# Dressing an Exposed Tryptophan: A Nanobody Against Glucosamine 6-Phosphate N-Acetyltransferase

The target is glucosamine 6-phosphate N-acetyltransferase from leotiomyceta, an enzyme that acetylates an amino sugar on the way to UDP-N-acetylglucosamine. The binder is a 115-residue nanobody. Every structure and every outcome described here was computed; nobody measured an affinity.

Target sequence: MTDRKSKYLFESSLIPDSISAKVRPLQRSDYARGFLTCLSDLTWIGEVDQKSFEERFDWLATVGRGWNYCIVIDDGDKIVATATMIVDRKFIQNLTTVAHVEDVSVLATHQRKGLGLLLLKALEGTAKNLGVKKLILDCGDRNVGFYERCGYTESGHHMSLDCKD

Starting nanobody sequence: EVQLVESGGGLVQAGESLRLSCAASGSIDDIKIMGWYRQPPGKQREGVAAIFDDGTIYYAESVKGRFAISKANAKNTVYLQMNSLRPEDTAVYYCKVLTDYGGYWGQGTQVTVSS

The predicted pose of the binder on its target:
């Protein structure tokens, strides 16, 4: 059968060929390769077992198809870096498409090795292949310099509201 | 570098209590999250409880109402009070500290709950 029967969240061909040897889409089997441990260097993950992971993956791969693009870097032993892009198809600006970069995490033991930059370049290339016109994200003050080196420009403010009860 | 030392594990009977502690030392400026994970036999690590620098606390659903997380800021120490222990709480418990520079794990402490 075709690569569509591979376990990838999305078509790997959307990632530029020049990068695809190092970066791939998330796989259903990545629970066992330390994906959640990698994310735990970004924030608390909680109680997520294999069944819950696979159910969320399956939802993203079916109902969420075309919206969620999660990529990983696997060093041959385990997942050491990940980032996600959410593709937002809008009515404004002649039906523009914007992508939101989310959940950028590099395992603490693998930081300062250029993996963050590699993730962002992979998302940029994937975004171009999807017809995305702009990538946006939010970050804390400590990370502004990093994203500026990746080609992002500081603009606007991030606002939040807790939806209680 | 951050070093973590866990203590307080052991063997207890179902229904009893234990208190885990984890002391952080080293480059401990900018701690954002302190918390506990556990690894039951034959399973992967799972989150148990966490306390954020803004005071927000999360619990795994399986431990809500039985476990309580707290911290002593002056000692850079996080505690896990584990009440009404059950055999399914048997696991190696790991302290986890997240800073701006990434996460650090303790060596783990065994908790065994006999029926």
């Amino acid at each position: 059968m075709t690569d569509r029967k591979s376990k990838y969240l999305f078509e790997s061909s959307l990632i530029p060929d020049s990068i695809s040897a190092k970066v791939r889409p998330l796989q259903r089997s990545d629970y066992a390769r330390g994906f959640l441990t990698c994310l735990s260097d970004l924030t608390w993950i909680g109680e997520v077992d294999q069944k819950s992971f696979e159910e969320r993956f399956d939802w993203l791969a079916t109902v969420g198809r075309g919206w969620n693009y999660c990529i990983v870097i696997d060093d041959g032993d385990k997942i050491v870096a990940t980032a996600t892009m959410i593709v937002d198809r809008k009515f404004i600006q002649n039906l523009t498409t914007v992508a939101h970069v989310e959940d950028v995490s590099v395992l603490a033991t693998h930081q300062r090795k250029g993996l963050g930059l590699l993730l962002l370049k992979a998302l940029e290339g994937t975004a171009k292949n999807l017809g995305v016109k702009k990538l946006i994200l939010d970050c804390g003050d400590r990370n502004v310099g990093f994203y500026e080196r990746c080609g992002y420009t500081e603009s606007g403010h991030h606002m939040s509201l807790d939806c209680k009860d | 570098e951050v070093q973590l030392v866990e203590s307080g594990g052991g063997l207890v009977q179902a229904g009893e209590s234990l208190r885990l502690s984890c002391a952080a030392s080293g480059s401990i400026d900018d701690i954002k999250i302190m918390g506990w994970y556990r690894q039951p036999p034959g399973k992967q690590r799972e989150g148990v409880a966490a306390i954020f620098d803004d005071g927000t606390i999360y619990y795994a659903e399986s431990v809500k109402g039985r476990f309580a997380i707290s911290k002593a800021n002056a000692k850079n120490t996080v505690y896990l009070q584990m009440n009404s222990l059950r055999p399914e709480d048997t696991a190696v418990y790991y302290c986890k500290v997240l800073t701006d520079y990434g996460g650090y794990w303790g060596q783990g402490t065994q908790v065994t709950v006999s029926s």

Residues are numbered sequentially along each chain, not by an antibody scheme.

The site poses a mixed chemical problem. The target offers a large aromatic side chain, W44, on a loop flanked by two acids, D41 and E47. Nearby lie a small greasy residue, L42, and a strongly basic one, R142. A binder must cover the tryptophan, answer charges of both signs, and fit its loops around all of them.

In the starting model, the binder's Y37, A50, F52 and Y58 surrounded the target's W44. K96 paired with D41, while D30 and D100 both formed salt bridges with R142. L98 lay against D41 and L42. This design was the first template, and each trial was compared with the best design so far.

## Trial 1: F52D + Y101S

With F52D + Y101S in place, predicted binding to the target was about the same as for the template, which therefore stayed unchanged. F52, in CDR2, had rested on the target's W44; D52 made no lasting contact. Y101, in CDR3, had touched R142 and hydrogen-bonded to it, whereas S101 only grazed R142 and Q111. The binder's D29 gained a salt bridge with R142, and that added charge pairing may have offset the lost aromatic contacts.

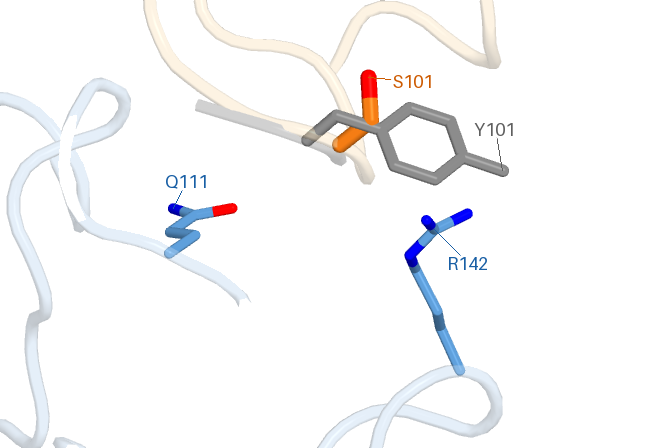
Close-up of Y101S near target residues Q111 and R142, with the old side chain in gray, the new one in orange and the target's residues in blue. The close-ups each come from a single predicted structure, whose polar contacts are dashed; only those that persist from model to model count as bonds in the text.

## Trial 2: D100I + G102S

Judged against the template, the D100I + G102S variant's hold on the target was predicted to be firmer, and both mutations were carried forward. D100, in CDR3, had both touched R142 and formed a salt bridge with it. I100 kept the contact but gave up the charge pairing. At the neighboring position, G102 had lightly touched the target's D41, A108 and Q111; S102 kept only the light contacts with A108 and Q111. One inference is that nonpolar contact at position 100 served better than a salt bridge, since charges must shed water to pair. The two mutations were not separated.

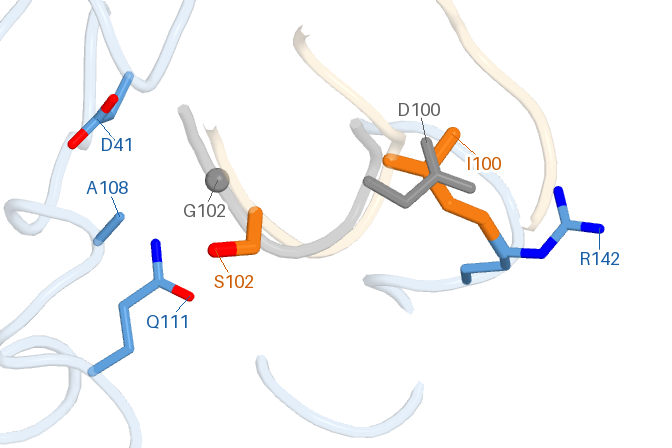
Close-up of D100I and G102S with target residues D41, A108, Q111 and R142.

## Trial 3: L98G + Y101H

For L98G + Y101H on this binder, the prediction was much looser binding, and the template was kept. L98 had lain against the target's D41 and L42, and Y101 had contacted and hydrogen-bonded to R142. The variant yielded no complex model reliable enough to show what G98 or H101 did instead. Glycine has no side chain to cover L42, so lost nonpolar contact is a reasonable suspicion, but the histidine at 101 could have contributed as well.

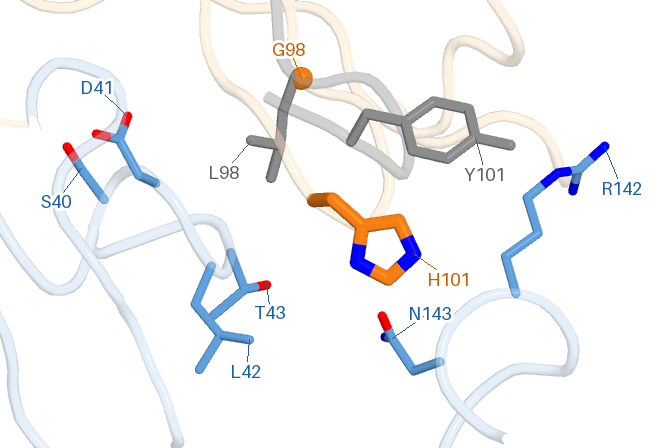
Close-up of Y101H and L98G, laid onto the earlier design's pose, with target residues S40, D41, L42, T43, R142 and N143.

## Trial 4: Y58W + K96Y

The entry for Y58W + K96Y read as a prediction that it underperformed the template by a wide margin, so neither mutation was kept. W58, in CDR2, covered more of the target than Y58 had, reaching G46 and E47 as well as W44. In CDR3, K96 had hydrogen-bonded to S40 and formed a salt bridge with D41. Y96 kept a hydrogen bond to the backbone of S40 and touched W44, but lost the ionic pair. The salt bridge between the binder's D30 and R142 also vanished, and the binder's D54 came near the target's D162, another acid. The likeliest reason is that D41 was left without its positive partner.

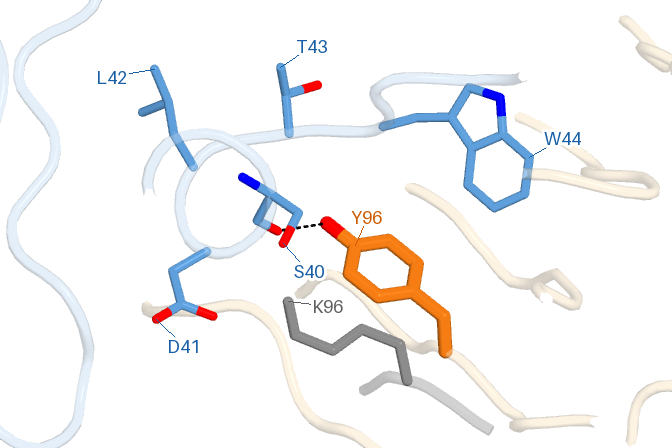
Close-up of K96Y with target residues S40, D41, L42, T43 and W44.

## Trial 5: Y58K + I100Y

A look at Y58K + I100Y gave a predicted call of enhanced binding, and the pair joined the template. K58 still lay against the target's W44, as Y58 had. Y100 stayed in contact with R142, where I100 had been. Elsewhere, the binder's R38 gained a salt bridge with E47, and the backbone of S62 gained a hydrogen bond to the same acid. An aromatic ring suits a cationic arginine, which may favor tyrosine at 100, though the pair leaves the credit shared.

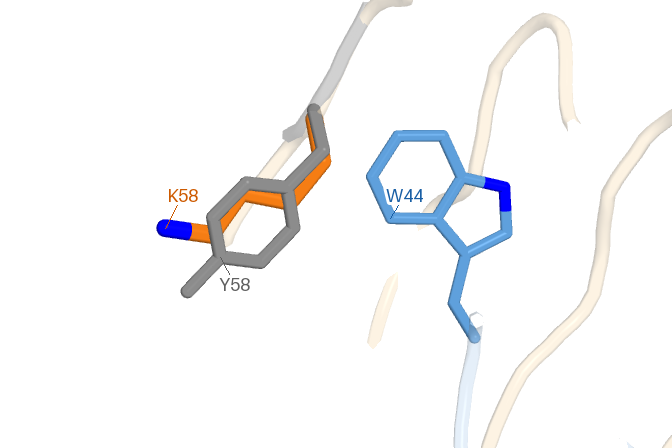
Close-up of Y58K with target residue W44.

## Trial 6: D30G + Y59H

With D30G + Y59H in place, predicted binding was about the same as for the template, which was retained. D30, in CDR1, had formed a salt bridge with the target's R142; G30 could only brush against that residue. Y59 and its replacement H59 both made slight contact with W44, and the binder's F52 lost its contact there. Because Y100 still offered R142 a partner, the D30 salt bridge may have been partly redundant.

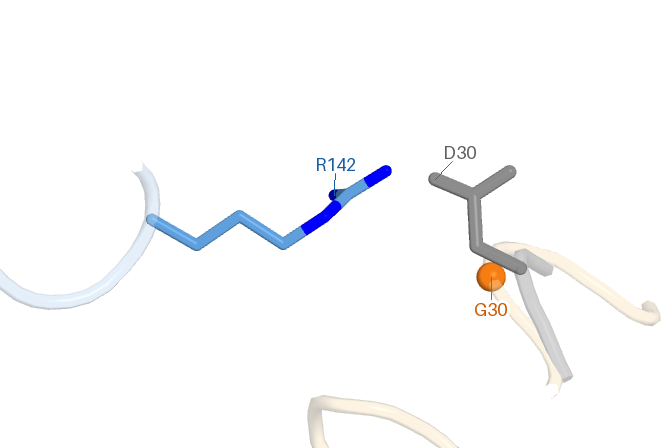
Close-up of D30G with target residue R142.

## Trial 7: K58M + L98V

Judged against the template, the K58M + L98V variant was predicted to hold the target more firmly, and both mutations were adopted. M58 kept the contact with the target's W44. V98 still touched L42 but no longer reached D41. The backbone of the binder's Y101 gained a hydrogen bond to Q111. Against that, R38 lost its salt bridge with E47, F52 its contact with W44, and D30 its nonionic contact with R142. The contact changes point both ways and do not explain the gain, nor do they show which mutation mattered more.

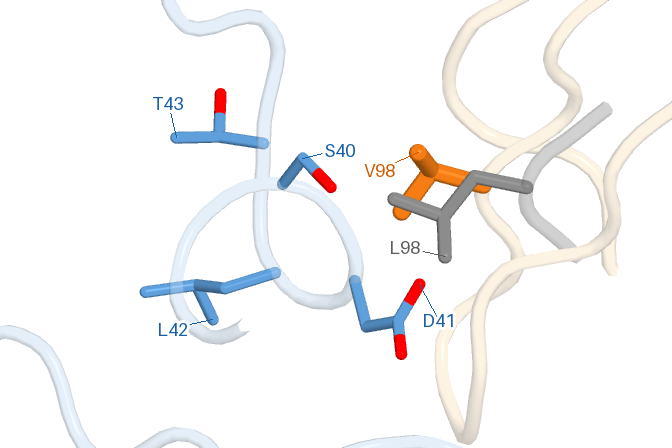
Close-up of L98V with target residues S40, D41, L42 and T43.

## Trial 8: T56K + M58K

For T56K + M58K on this binder, the model predicted binding just like the template's, so the template did not change. T56 had made no steady contact with the target, while K56 formed a salt bridge with D162. K58 covered W44 much as M58 had. The backbone hydrogen bond from the binder's S62 to E47 was lost. The new ionic pair may have returned little because exposed charges are already well satisfied by water.

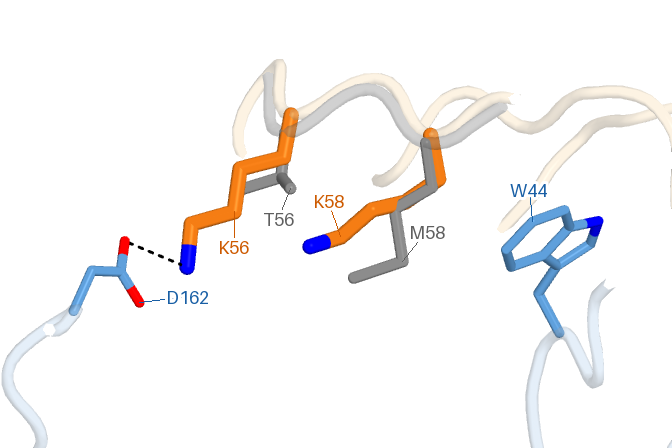
Close-up of M58K and T56K with target residues W44 and D162.

## Trial 9: I33L + G103A

The entry for I33L + G103A was a prediction that it underperformed the template, and both mutations were dropped. L33, in CDR1, kept I33's contact with the target's T43. In CDR3, G103 had lightly touched D41 and A108; A103 pressed more fully on D41. D30 regained contact with R142 and Y37 met S40, but Q44 lost its hydrogen bond to the backbone of Y31, and S62 lost its backbone bond to E47. The extra methyl at 103 may have crowded a tight spot, although the leucine was not tested separately.

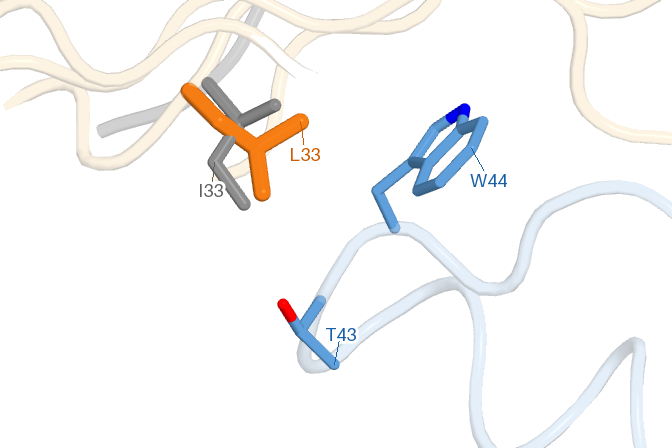
Close-up of I33L with target residues T43 and W44.

## Trial 10: F52H + S102Y

A look at F52H + S102Y gave a predicted call of strongly reduced binding, leaving the template as it was. F52 had made only light contact with the target's T43 and W44, and S102 had skimmed D41, A108 and Q111. No trustworthy complex was modelled, so the contacts of H52 and Y102 cannot be read. Tyrosine is far larger than serine, and a clash at 102 is a plausible cause.

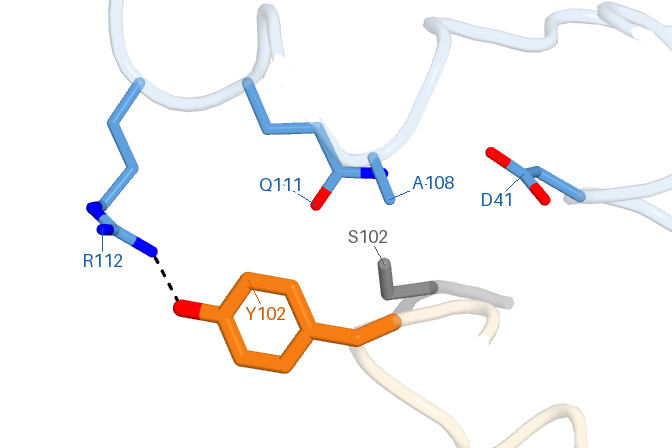
Close-up of S102Y with target residues D41, A108, Q111 and R112.

## Trial 11: A50Y + V98T

With A50Y + V98T in place, binding was predicted to be far weaker than for the template, and neither mutation was taken up. A50, in CDR2, had sat against the target's W44, and V98 against L42. The model gave no dependable placement for Y50 or T98. Tyrosine may be too bulky where alanine had fitted beside W44. Threonine is close to valine in size but more polar, so it cannot be excluded as a contributor.

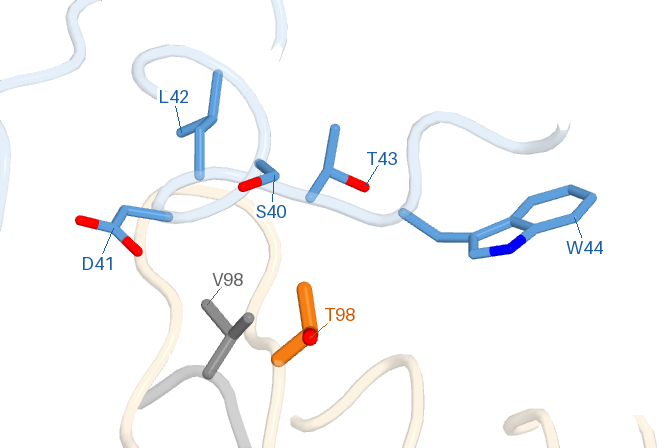
Close-up of V98T with target residues S40, D41, L42, T43 and W44.

## Trial 12: Y59F + G103L

Judged against the template, the Y59F + G103L variant's predicted hold on the target was much looser, and the template stood. Y59 had only lightly touched W44, and G103 had done the same with D41 and A108. The computed complex was too uncertain to describe the new contacts. Leucine adds considerable bulk where glycine had none, which makes crowding at 103 the natural suspicion.

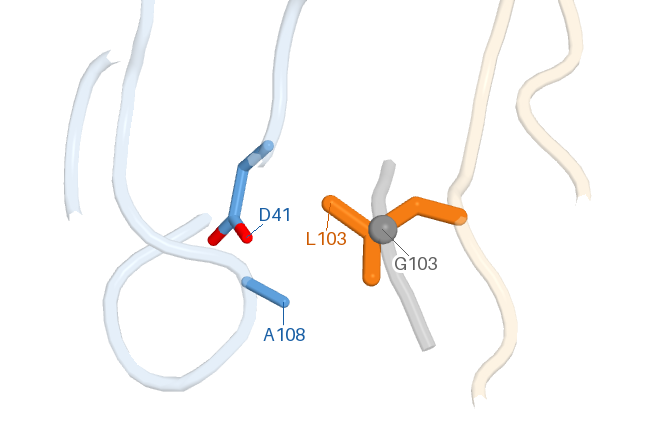
Close-up of G103L with target residues D41 and A108.

## Trial 13: F52I + S102L

For F52I + S102L on this binder, the prediction was far looser binding, and the pair was set aside. I52 lost F52's light contact with the target's T43 and W44. L102 settled against Q111, and D30 gained contact with R142, while the backbone bond from S62 to E47 disappeared. More contact at 102 thus did not bring better predicted binding. The larger, greasy leucine may suit the polar surroundings of D41 and Q111 poorly.

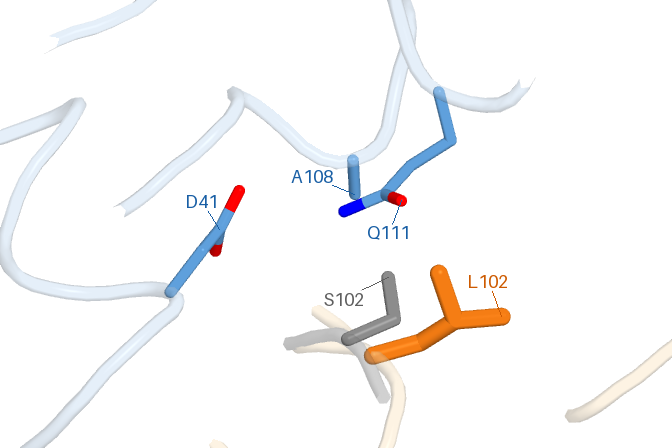
Close-up of S102L with target residues D41, A108 and Q111.

## Trial 14: Y100R + S102G

The entry for Y100R + S102G was a prediction that it underperformed the template, so Y100 and S102 were retained. R100 still touched the target's R142, but now set one positive charge beside another. G102 kept the light contacts of S102. The binder's K32 lost a hydrogen bond to the backbone of L42, Y101 lost its contact with R142, and S62 lost its backbone bond to E47. Repulsion between the two arginines is the simplest explanation, though S102G was not isolated.

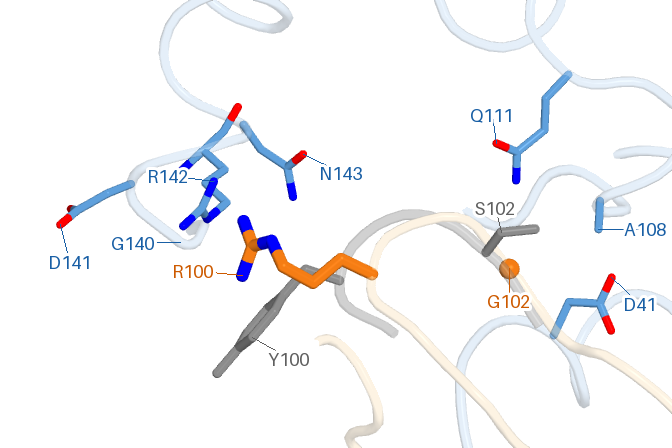
Close-up of Y100R and S102G with target residues D41, A108, Q111, G140, D141, R142 and N143.

## Trial 15: Y100W + Y101F

A look at Y100W + Y101F gave a predicted call of no change in binding, and the template was left alone. W100 kept the contact with the target's R142, and its backbone gained a hydrogen bond to N143. F101 preserved both the contact with R142 and the backbone bond to Q111. Q44 lost its bond to the backbone of Y31, and S62 its backbone bond to E47. Aromatic character survived at both positions, which may be why the swap was neutral.

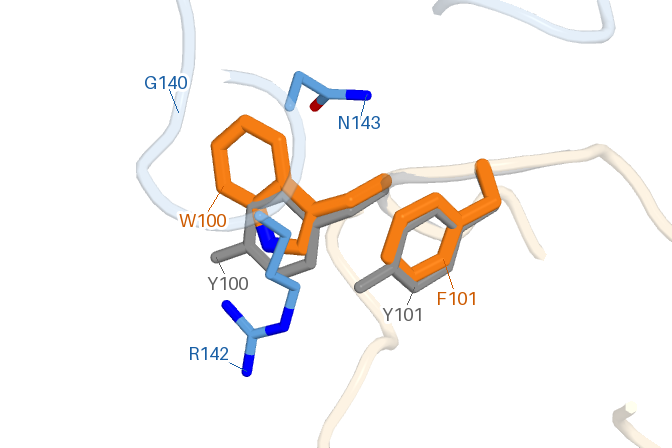
Close-up of Y101F and Y100W with target residues G140, R142 and N143.

## Trial 16: Y101T + S102H

With Y101T + S102H in place, predicted binding was weaker than for the template, and the mutations were not kept. T101 retained the backbone hydrogen bond to the target's Q111 but lost Y101's contact with R142. H102 pressed on A108, where S102 had touched only lightly, and V98 lost its contact with L42. The larger histidine may have disturbed the fit of the loop, but the pair does not separate that from the loss at 101.

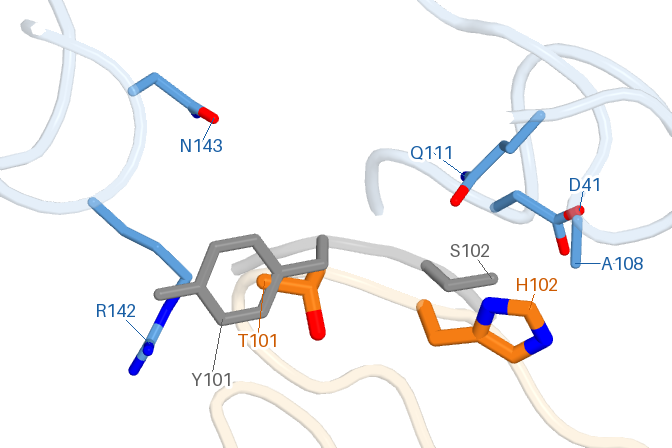
Close-up of Y101T and S102H with target residues D41, A108, Q111, R142 and N143.

## Trial 17: V98R + S102N

Judged against the template, the V98R + S102N variant's predicted hold on the target was far looser, and the template was unchanged. V98 had covered L42, and S102 had lightly met D41, A108 and Q111. No reliable pose emerged for R98 or N102. Putting a long, charged side chain where a small nonpolar one had met L42 is a likely source of trouble.

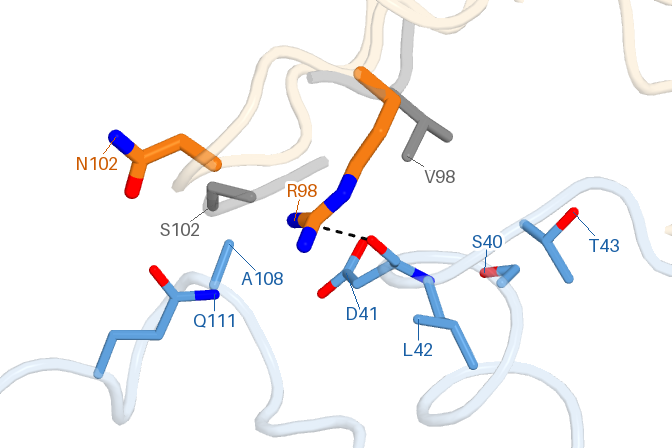
Close-up of V98R and S102N with target residues S40, D41, L42, T43, A108 and Q111.

## The final design

The best design was the template set in trial 7. It differs from the start by Y58M + L98V + D100Y + G102S and was predicted to bind far better, with moderate confidence in its modelled interface.

Final nanobody sequence: EVQLVESGGGLVQAGESLRLSCAASGSIDDIKIMGWYRQPPGKQREGVAAIFDDGTIMYAESVKGRFAISKANAKNTVYLQMNSLRPEDTAVYYCKVVTYYSGYWGQGTQVTVSS

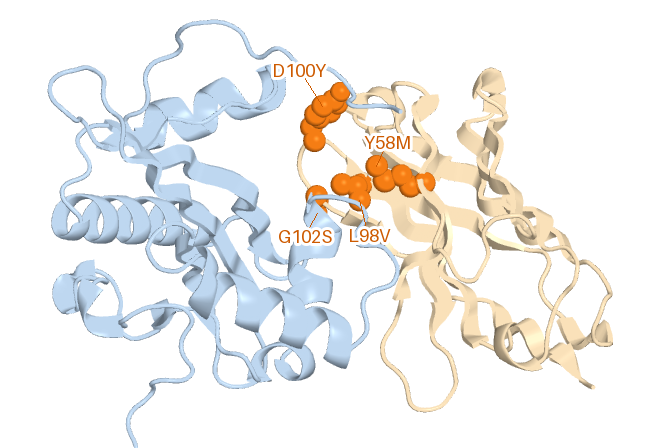
The whole final complex, with the target in pale blue, the binder in pale orange and the side chains that differ from the start as orange spheres.

## What this target wants from a binder

The predictions favor a lysine at binder position 96, facing the target's D41 and S40; the one replacement tried, tyrosine, came with a large loss. Position 98 favors a modest nonpolar side chain against L42. Leucine and valine both served, while glycine, threonine and arginine all appeared in pairs that fared far worse.

Opposite R142, position 100 favors an uncharged side chain that keeps contact, with tyrosine and tryptophan predicted to be about equal. A basic residue there is best avoided. The salt bridge from D30 looked dispensable. Position 101 is less clear: phenylalanine was tolerated, as was serine in the starting design, but histidine and threonine appeared in losing pairs.

Positions 102 and 103 favor small residues. Every larger side chain tried at either one accompanied a loss, though always with a second mutation present. Around W44, position 58 accepted tyrosine, lysine or methionine, while A50 is probably best left small. Position 52 remains unresolved, because its losing variants were paired with changes at 102.

The broader lesson is that added contact did not reliably improve predicted binding. Matching D41's charge, covering L42 and R142, and keeping the end of CDR3 slim appeared to matter more.